# Mutating a nanobody against a Fusarium RanBP2-type domain-containing protein

Target, the Fusarium RanBP2-type domain-containing protein (possibly a single domain of it): MSEMEGVVATQAVVAMDITEPDPHESRDENKPAFDIKKPKPTIQIRDNLLYWKCNQTLHDGSVCGSYNELDFKQCKDCKSRRGIGDDGTDAYGTKIAKIVFVNNKNGEELWQYASEE

Starting nanobody, numbered sequentially along the chain: QVQLQESGGGLEQPGGSLRLSCATSGVISSRSPRGWYRQAPGKQRELVATFIRISRIRYADFVEGRFTISRDNAKNTVYLQMNGLRPEDTAVYYCHAVLLDRELNKFIFYWGQGTQVTVSS

Predicted structure:
Amino acid sequence: MSEMEGVVATQAVVAMDITEPDPHESRDENKPAFDIKKPKPTIQIRDNLLYWKCNQTLHDGSVCGSYNELDFKQCKDCKSRRGIGDDGTDAYGTKIAKIVFVNNKNGEELWQYASEE
Amino acid sequence: QVQLQESGGGLEQPGGSLRLSCATSGVISSRSPRGWYRQAPGKQRELVATFIRISRIRYADFVEGRFTISRDNAKNTVYLQMNGLRPEDTAVYYCHAVLLDRELNKFIFYWGQGTQVTVSS
């Protein structure tokens, strides 16, 4: 089972490779897993990233949409674990980031912010 | 429910000072935004200063270092110290808070009744 959220590429991308260390570092270089026009994905939690919105699709085909405090990685309503595709919001509910990758070994999340700080 | 009550407005001369207070009744997280907006006649309500979270503050550009927001968590009160007042600071000043209501899954905006600040030349 592939643990990469996007399509695994064969080229290395410096600073973006959070998978297990690979001596070749060349995988994924030609296929960015994120919107290249936005800031590079990061593990950094900005001061204004306070909530996350669960985008889990429920049994009836609807999207959960629940807002959750950032410190809690399980959605209060649908109980899904926070993951790729969930949005980060500021204190007003404005989407300011999205999870684009989760490291399956240590649970580290890469957030891509909508704009530079 | 959360209620906000402003006080401290009044009439001042240019260059003068006022200190606004906003007492909060009800339960509100220190992580919730709390701050001040203002509205002059015929204009849209605009941000003045706000806590974004525990210690992070955002000021509007027009403040230019003249105003300082602070709080006393024990009194559940937020303050706006206004120095160097100018006629263009004349407005109704509103205390504001934003909370995520978990039962409604909505961000709820709370406003006080407002306090008038008038700066005459």
């Amino acid at each position: 089972m592939s643990e990469m959220e996007g399509v695994v590429a064969t080229q290395a991308v410096v600073a973006m490779d959070i998978t297990e260390p690979d001596p070749h570092e060349s995988r994924d270089e030609n296929k960015p897993a994120f919107d290249i026009k936005k800031p590079k994905p990061t593990i950094q939690i900005r001061d204004n990233l306070l909530y996350w919105k669960c985008n889990q699709t429920l049994h009836d085909g609807s999207v959960c949409g629940s807002y959750n405090e950032l410190d809690f990685k399980q959605c209060k309503d649908c109980k899904s674990r926070r993951g790729i595709g969930d949005d980060g919001t500021d204190a007003y509910g404005t989407k300011i980031a999205k999870i684009v990758f989760v490291n399956n070994k240590n649970g580290e999340e890469l957030w891509q912010y909508a704009s530079e700080e | 429910q959360v209620q906000l009550q402003e006080s401290g407005g009044g009439l001042e001369q240019p260059g003068g000072s006022l200190r606004l207070s906003c007492a909060t009744s009800g339960v509100i997280s220190s992580r919730s935004p709390r701050g001040w907006y203002r509205q002059a006649p015929g204009k849209q309500r605009e941000l003045v200063a706000t806590f974004i979270r525990i210690s992070r503050i955002r000021y509007a550009d027009f403040v230019e270092g003249r105003f300082t927001i602070s709080r006393d968590n024990a009194k559940n009160t937020v303050y706006l110290q206004m120095n160097g007042l100018r006629p263009e600071d004349t407005a109704v000043y509103y205390c504001h808070a934003v909370l995520l209501d978990r039962e409604l899954n909505k961000f709820i905006f709370y406003w006080g009744q407002g306090t008038q600040v008038t700066v005459s030349s």

All structures and outcomes here came from a structural model, so they are plausible predictions that no experiment has checked.

Round 1. The mutation p.Phe107Val replaced a CDR3 ring that lay against the target's Tyr51, Tyr67, Ala91, Tyr92 and Gly93. The variant ranked far worse than the starting design, which remained the reference. No reliable binding pose emerged. Valine was probably too short to bridge the two strand tyrosines and the neighboring loop as the ring had.

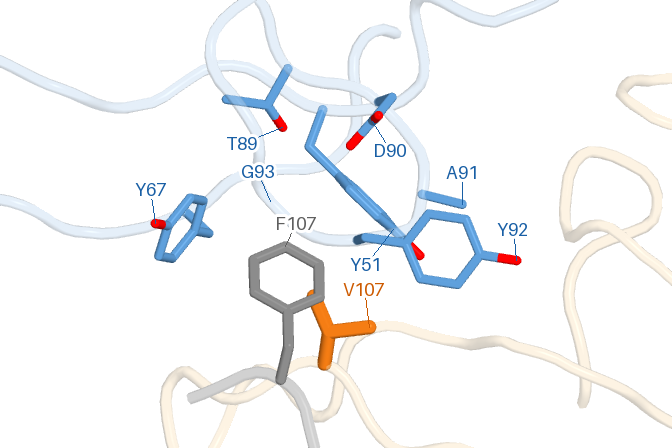
Position 107 in p.Phe107Val near target Tyr51, Tyr67 and Tyr92, with the old side chain gray, the new one orange and target residues blue. Each close-up shows one of several predicted models, with close polar atoms joined by dashes; a bond that most other predictions lack is treated as absent in the text.

Round 2. In CDR1, p.Pro33Asp changed a proline that rested on the target's Ala91 and Tyr92. This ranked worse than the reference, and the model could not place the nanobody with confidence. A carboxylate is costly to strip of water, which may have made it a poor partner for this largely nonpolar spot.

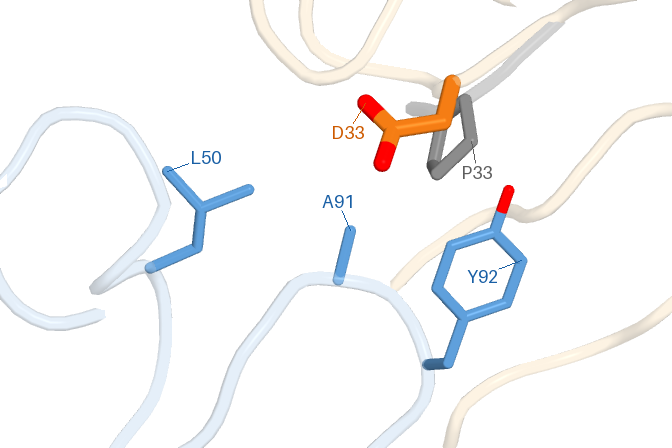
The p.Pro33Asp variant laid onto the earlier pose, with target Leu50, Ala91 and Tyr92.

Round 3. Leu100 in CDR3 sat against the target's Tyr51 and Tyr67, and p.Leu100Thr made it shorter and more polar. A much weaker binder was predicted, with no dependable pose. Threonine likely lacked the reach and hydrophobic surface to cover both rings.

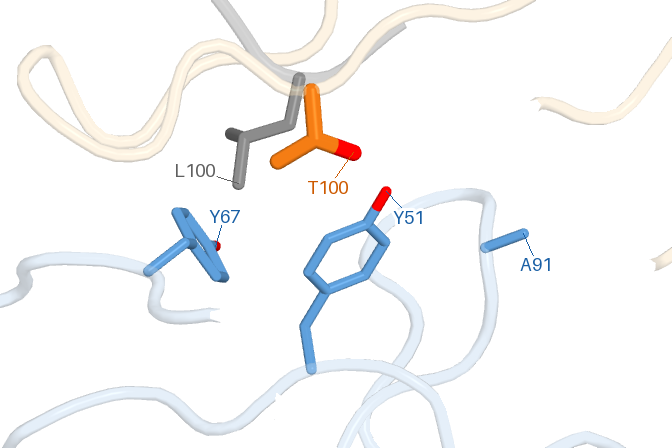
The p.Leu100Thr variant laid onto the earlier pose, with target Tyr51, Tyr67 and Ala91.

Round 4. Next, p.Leu100Lys put a long, charged side chain in place of the same leucine on target Tyr51 and Tyr67. It ranked worse, though by less than threonine had. The pose was again uncertain. Lysine's methylene groups might have replaced some of leucine's surface, but a flexible chain ending in a charge seemed an imperfect substitute.

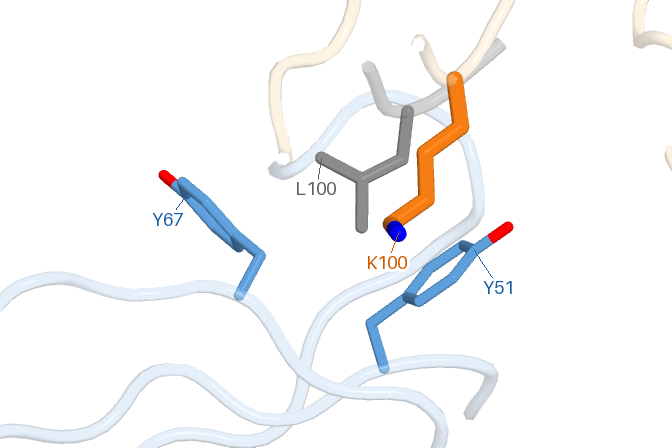
Close-up of p.Leu100Lys with target Tyr51 and Tyr67.

Round 5. With p.Pro33Ala, the CDR1 proline on the target's Ala91 and Tyr92 gave way to a methyl group. The variant ranked better and became the reference. Ala33 still touched Tyr92 but no longer Ala91, so the contacts did not explain the gain. Removing proline's backbone constraint may have let the loop settle while keeping the position small and nonpolar.

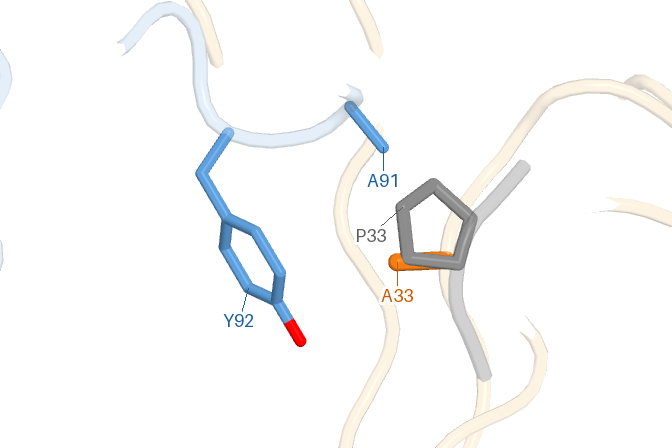
Close-up of p.Pro33Ala with target Ala91 and Tyr92, the old binder laid onto the new pose.

Round 6. The mutation p.Val98Phe enlarged a CDR3 residue in contact with the target's Tyr92. The result was expected to be a far weaker binder than the reference, and it had no trustworthy pose. Binder residues Ala33, Phe107 and Phe109 already surrounded that tyrosine, so there was probably no room for another ring.

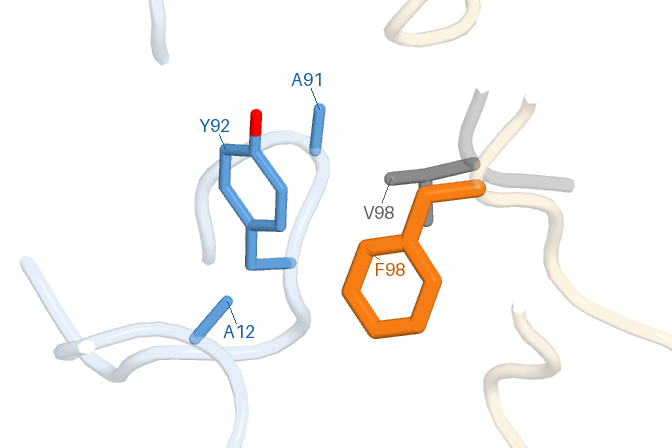
Close-up of p.Val98Phe with target Ala12, Ala91 and Tyr92.

Round 7. Arg53 in CDR2 leaned on the target's Asp47 and hydrogen-bonded to its backbone, and p.Arg53Gly removed that side chain entirely. This ranked better and was carried forward alongside Ala33. Gly53 only grazed target Asp47, Asn48 and Leu50, and the binder's Arg56 lost its salt bridge to Asp47. In exchange, binder Arg31 reached target Leu50 and Tyr51, and binder Thr50 hydrogen-bonded to target Tyr92. Clearing the bulk seemed to let neighboring residues fit more closely.

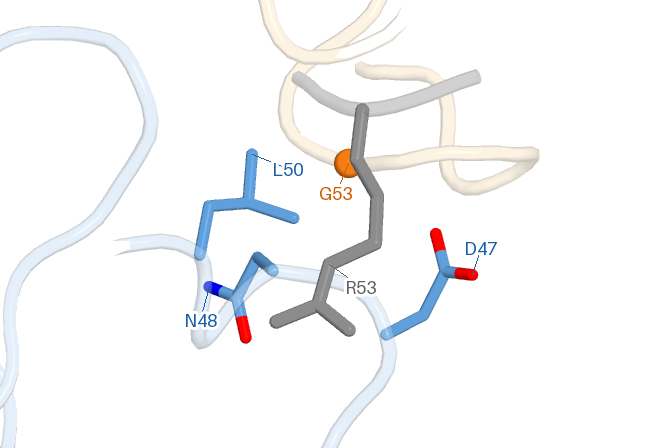
Close-up of p.Arg53Gly with target Asp47, Asn48 and Leu50, the old binder laid onto the new pose.

Round 8. A single hydroxyl was added by p.Phe107Tyr to the ring between the target's Tyr51, Tyr67 and Ala91–Gly93 loop. The design ranked worse than the reference. It adopted a different pose, with Tyr107 against target Ser66 and Tyr67 and hydrogen-bonded to Asp77. The original site apparently had no space or partner for a polar tip.

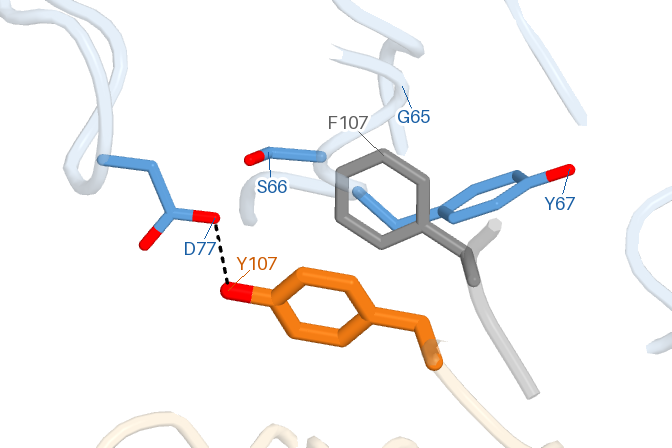
Close-up of p.Phe107Tyr with target Ser66, Tyr67 and Asp77, the old binder laid onto the new pose.

Round 9. The mutation p.Val98Pro swapped the valine on target Tyr92 for a residue of similar size with a constrained backbone. Weaker binding was predicted. Pro98 touched both Ala91 and Tyr92, but the pose shifted: binder Ala33 left Tyr92, and binder Arg31 lost its contact with target Tyr51 and its salt bridge to Glu69. Proline may have distorted the base of CDR3 and displaced CDR1 in turn.

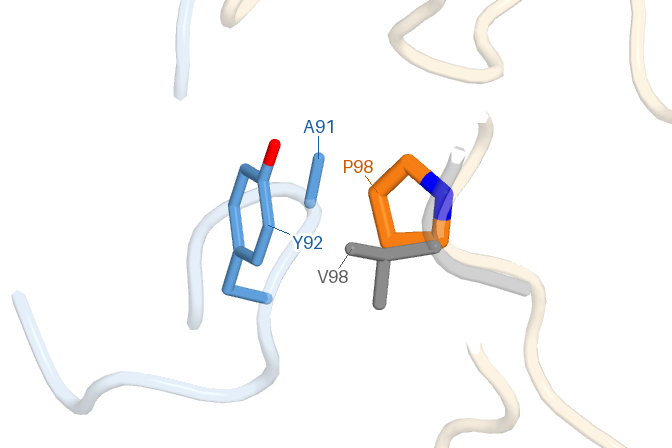
Close-up of p.Val98Pro with target Ala91 and Tyr92.

Round 10. Arg102 in CDR3 lay against the target's Lys76, and p.Arg102Asn removed its positive charge. The ranking stayed about level, so the reference kept arginine. Asn102 also touched Lys76. Any repulsion between the two charges was probably minor, as it can be when long side chains are free to point into solvent.

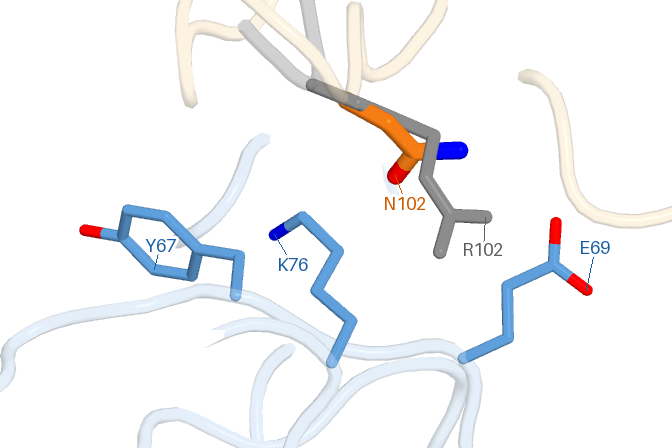
Close-up of p.Arg102Asn with target Tyr67, Glu69 and Lys76.

Round 11. In CDR2, p.Ile54Arg altered a residue that touched the target's Leu50 and used its backbone to hydrogen-bond with Asp47. Predicted binding was essentially unchanged, and the mutation was not kept. Arg54 preserved those contacts and added hydrogen bonds to the backbone of target Arg46, Asp47 and Leu49. Binder Asn105 gained contact with target Tyr67, while binder Arg31 lost Tyr51. The new bonds may have done little more than replace bonds to water.

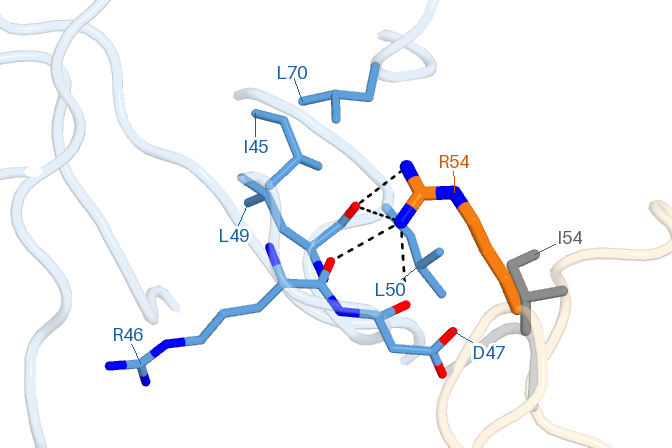
Close-up of p.Ile54Arg with target Arg46, Asp47, Leu49 and Leu50.

Round 12. The leucine on target Tyr51 and Tyr67 was trimmed to a methyl group by p.Leu100Ala. The variant ranked far below the reference and yielded no convincing pose. Since alanine added no polarity, this suggested that lost hydrophobic bulk was enough to do the damage, consistent with threonine faring worse than the longer lysine.

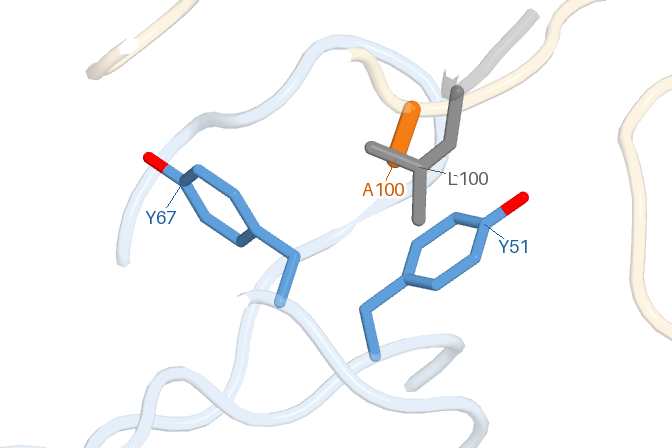
Close-up of p.Leu100Ala with target Tyr51 and Tyr67.

Round 13. With p.Phe107Asp, a small acid replaced the ring that spanned the target's Tyr51, Tyr67 and Ala91–Gly93 loop. This was expected to be a weaker binder. In a different pose, Asp107 touched target Tyr67, hydrogen-bonded to its backbone and formed a salt bridge with Lys76. These polar contacts apparently could not make up for leaving the aromatic site.

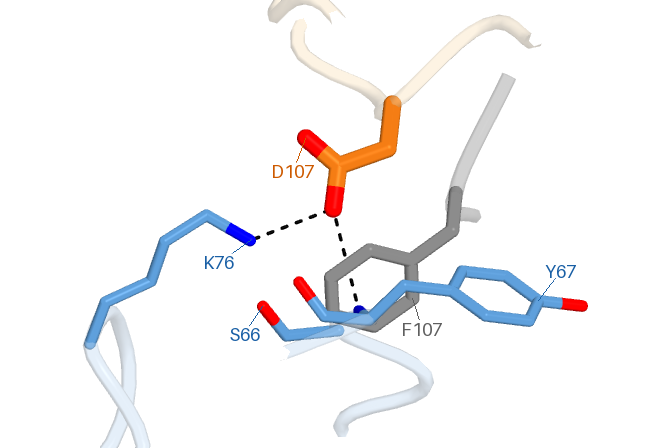
Close-up of p.Phe107Asp with target Ser66, Tyr67 and Lys76, the old binder laid onto the new pose.

Round 14. Arg31 in CDR1 touched the target's Leu50, Tyr51 and Glu69 and formed salt bridges with Glu69 and Asp71, and p.Arg31Asn made it short and neutral. The two designs ranked about the same, leaving the reference in place. Asn31 retained only Leu50. Elsewhere, binder Ile52 gained contact with target Tyr92, and binder Arg56 lost contact with target Asp47. The salt bridges probably contributed little net energy, or the repacking offset their loss.

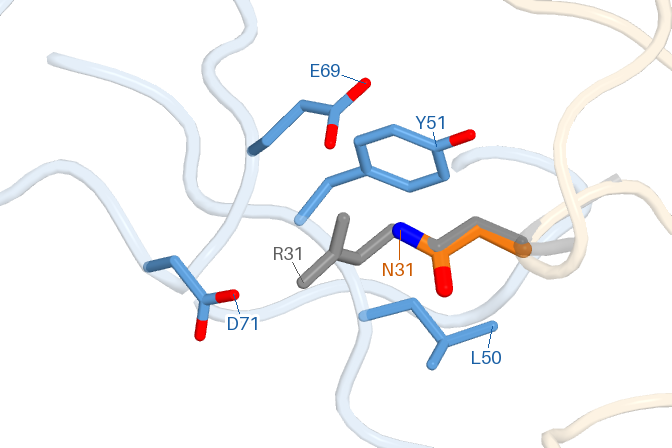
Close-up of p.Arg31Asn with target Leu50, Tyr51, Glu69 and Asp71.

Round 15. The mutation p.Gly53Leu put a hydrophobic side chain where glycine had just brushed the target's Asp47, Asn48 and Leu50. It ranked much worse. Leu53 did rest on Asp47 and Leu50, but binder Arg31 lost target Leu50 and Tyr51, and binder Ile54 lost its main-chain hydrogen bond to the Asp47 backbone. The side chain likely acted as a wedge, undoing the close fit that glycine allowed.

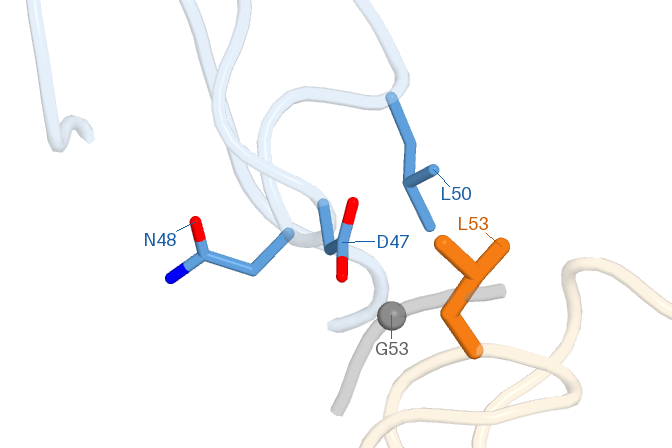
Close-up of p.Gly53Leu with target Asp47, Asn48 and Leu50.

Round 16. A beta-branched residue replaced the same glycine beside target Asp47, Asn48 and Leu50 in p.Gly53Ile. The model predicted a far weaker binder than the reference. Ile53 contacted Asp47 and Leu50, binder Arg56 regained its Asp47 salt bridge, and binder Asn105 touched target Tyr67. However, binder Arg31 lost target Tyr51 and its Asp71 salt bridge, and Ile54 again lost its bond to the Asp47 backbone. With arginine, leucine and isoleucine all trailing glycine, the position seemed to need space or backbone flexibility.

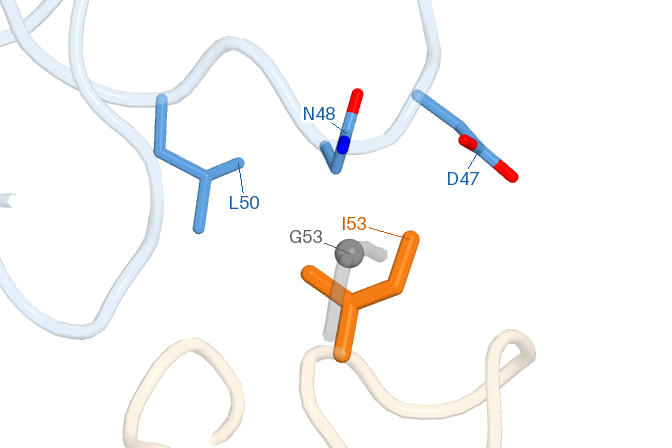
Close-up of p.Gly53Ile with target Asp47, Asn48 and Leu50.

Round 17. In p.Phe107Asn, a neutral amide took the place of the ring on target Tyr51, Tyr67 and the Ala91–Gly93 loop. The ranking fell sharply, and no pose could be assigned with confidence. Like valine and aspartate, asparagine presumably could not supply the broad, flat, nonpolar face that the site favored.

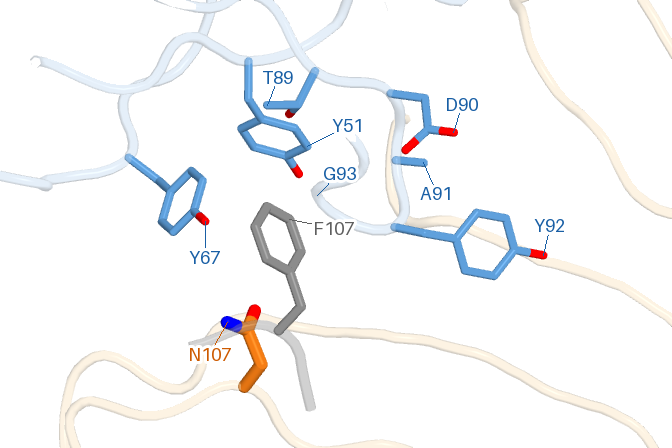
The p.Phe107Asn variant laid onto the earlier pose, with target Tyr51, Tyr67 and Tyr92.

Round 18. The mutation p.Phe107Trp set a larger aromatic group at the position touching target Tyr51, Tyr67 and the Ala91–Gly93 loop. It ranked far worse than the reference. The nanobody docked differently, with Trp107 on target Ser66, Tyr67 and Lys76. Together with the tyrosine result, this implied that being aromatic was not enough and that the site closely matched phenylalanine's size.

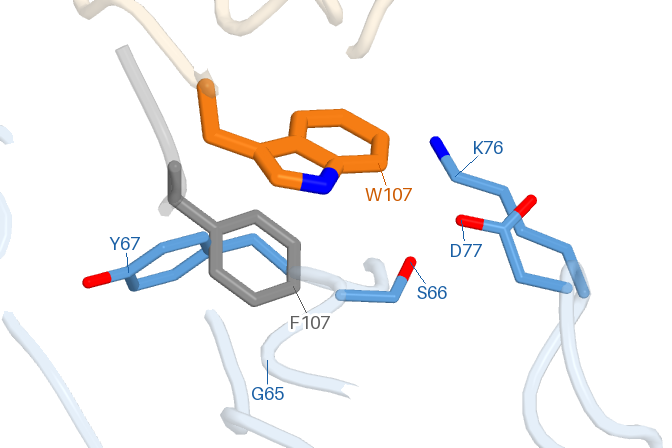
Close-up of p.Phe107Trp with target Ser66, Tyr67 and Lys76, the old binder laid onto the new pose.

Round 19. Ile52 in CDR2 made only glancing contact with the target's Asn48, Leu50, Asp90, Ala91 and Tyr92, and p.Ile52Glu made it acidic. The variant was expected to be a much stronger binder and became the reference. Glu52 lay against Tyr92 and hydrogen-bonded to it, while binder Thr50 gave up its own bond to that tyrosine. The pose shifted, restoring binder Arg56's salt bridge to target Asp47 and breaking binder Ile54's backbone bonds to that residue. A carboxylate is a good acceptor for a tyrosine hydroxyl, which may explain the gain, though the shift could also have contributed.

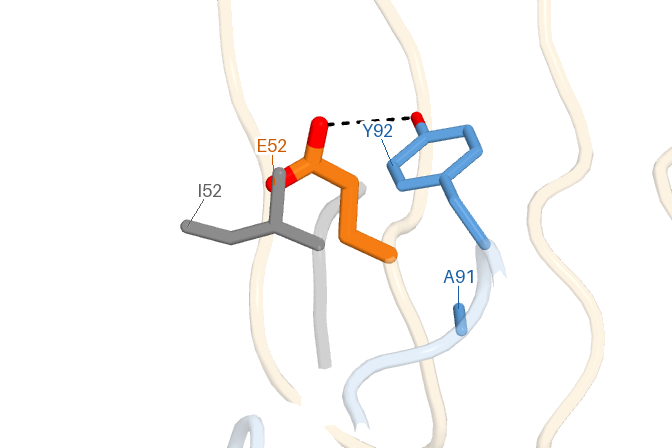
Close-up of p.Ile52Glu with target Ala91 and Tyr92.

The best design overall was p.Pro33Ala + p.Ile52Glu + p.Arg53Gly, which ranked far better than the start and had a confidently predicted interface.

Its sequence: QVQLQESGGGLEQPGGSLRLSCATSGVISSRSARGWYRQAPGKQRELVATFEGISRIRYADFVEGRFTISRDNAKNTVYLQMNGLRPEDTAVYYCHAVLLDRELNKFIFYWGQGTQVTVSS

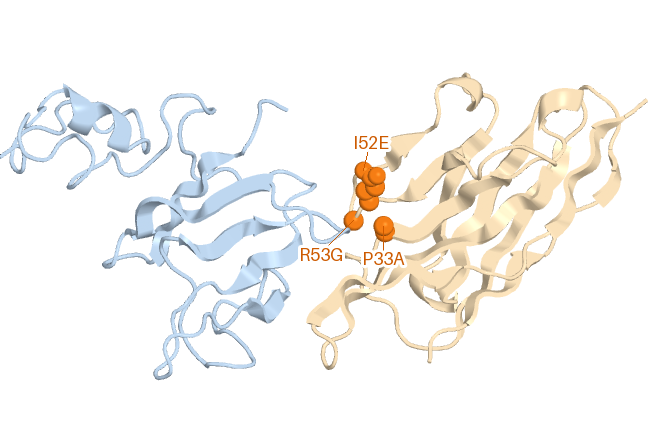
The final complex, with the target pale blue, the binder pale orange and side chains that differ from the start as orange spheres.

The predictions favored a binder built around three target tyrosines: Tyr51, Tyr67 and Tyr92. Binder Phe107 touched all three and outranked every replacement tried, whether smaller, larger or more polar. Leu100 supplied the hydrophobic bulk on Tyr51 and Tyr67. Around Tyr92, the model preferred compact nonpolar residues at binder positions 33 and 98, alanine and valine, plus glutamate at 52 as a hydrogen-bond partner. Beside target Asp47 and Leu50, it favored glycine at 53. Binder Arg56, Asn105 and Phe109 also made contacts, but were never mutated.

The predictions argued against shortening Leu100, placing an acid at 33 or a charge at 100, using phenylalanine or proline at 98, and adding bulk at 53. Exchanges at binder positions 31, 54 and 102 made little difference, so salt bridges and extra hydrogen bonds there seemed to matter less than a close fit around the tyrosines.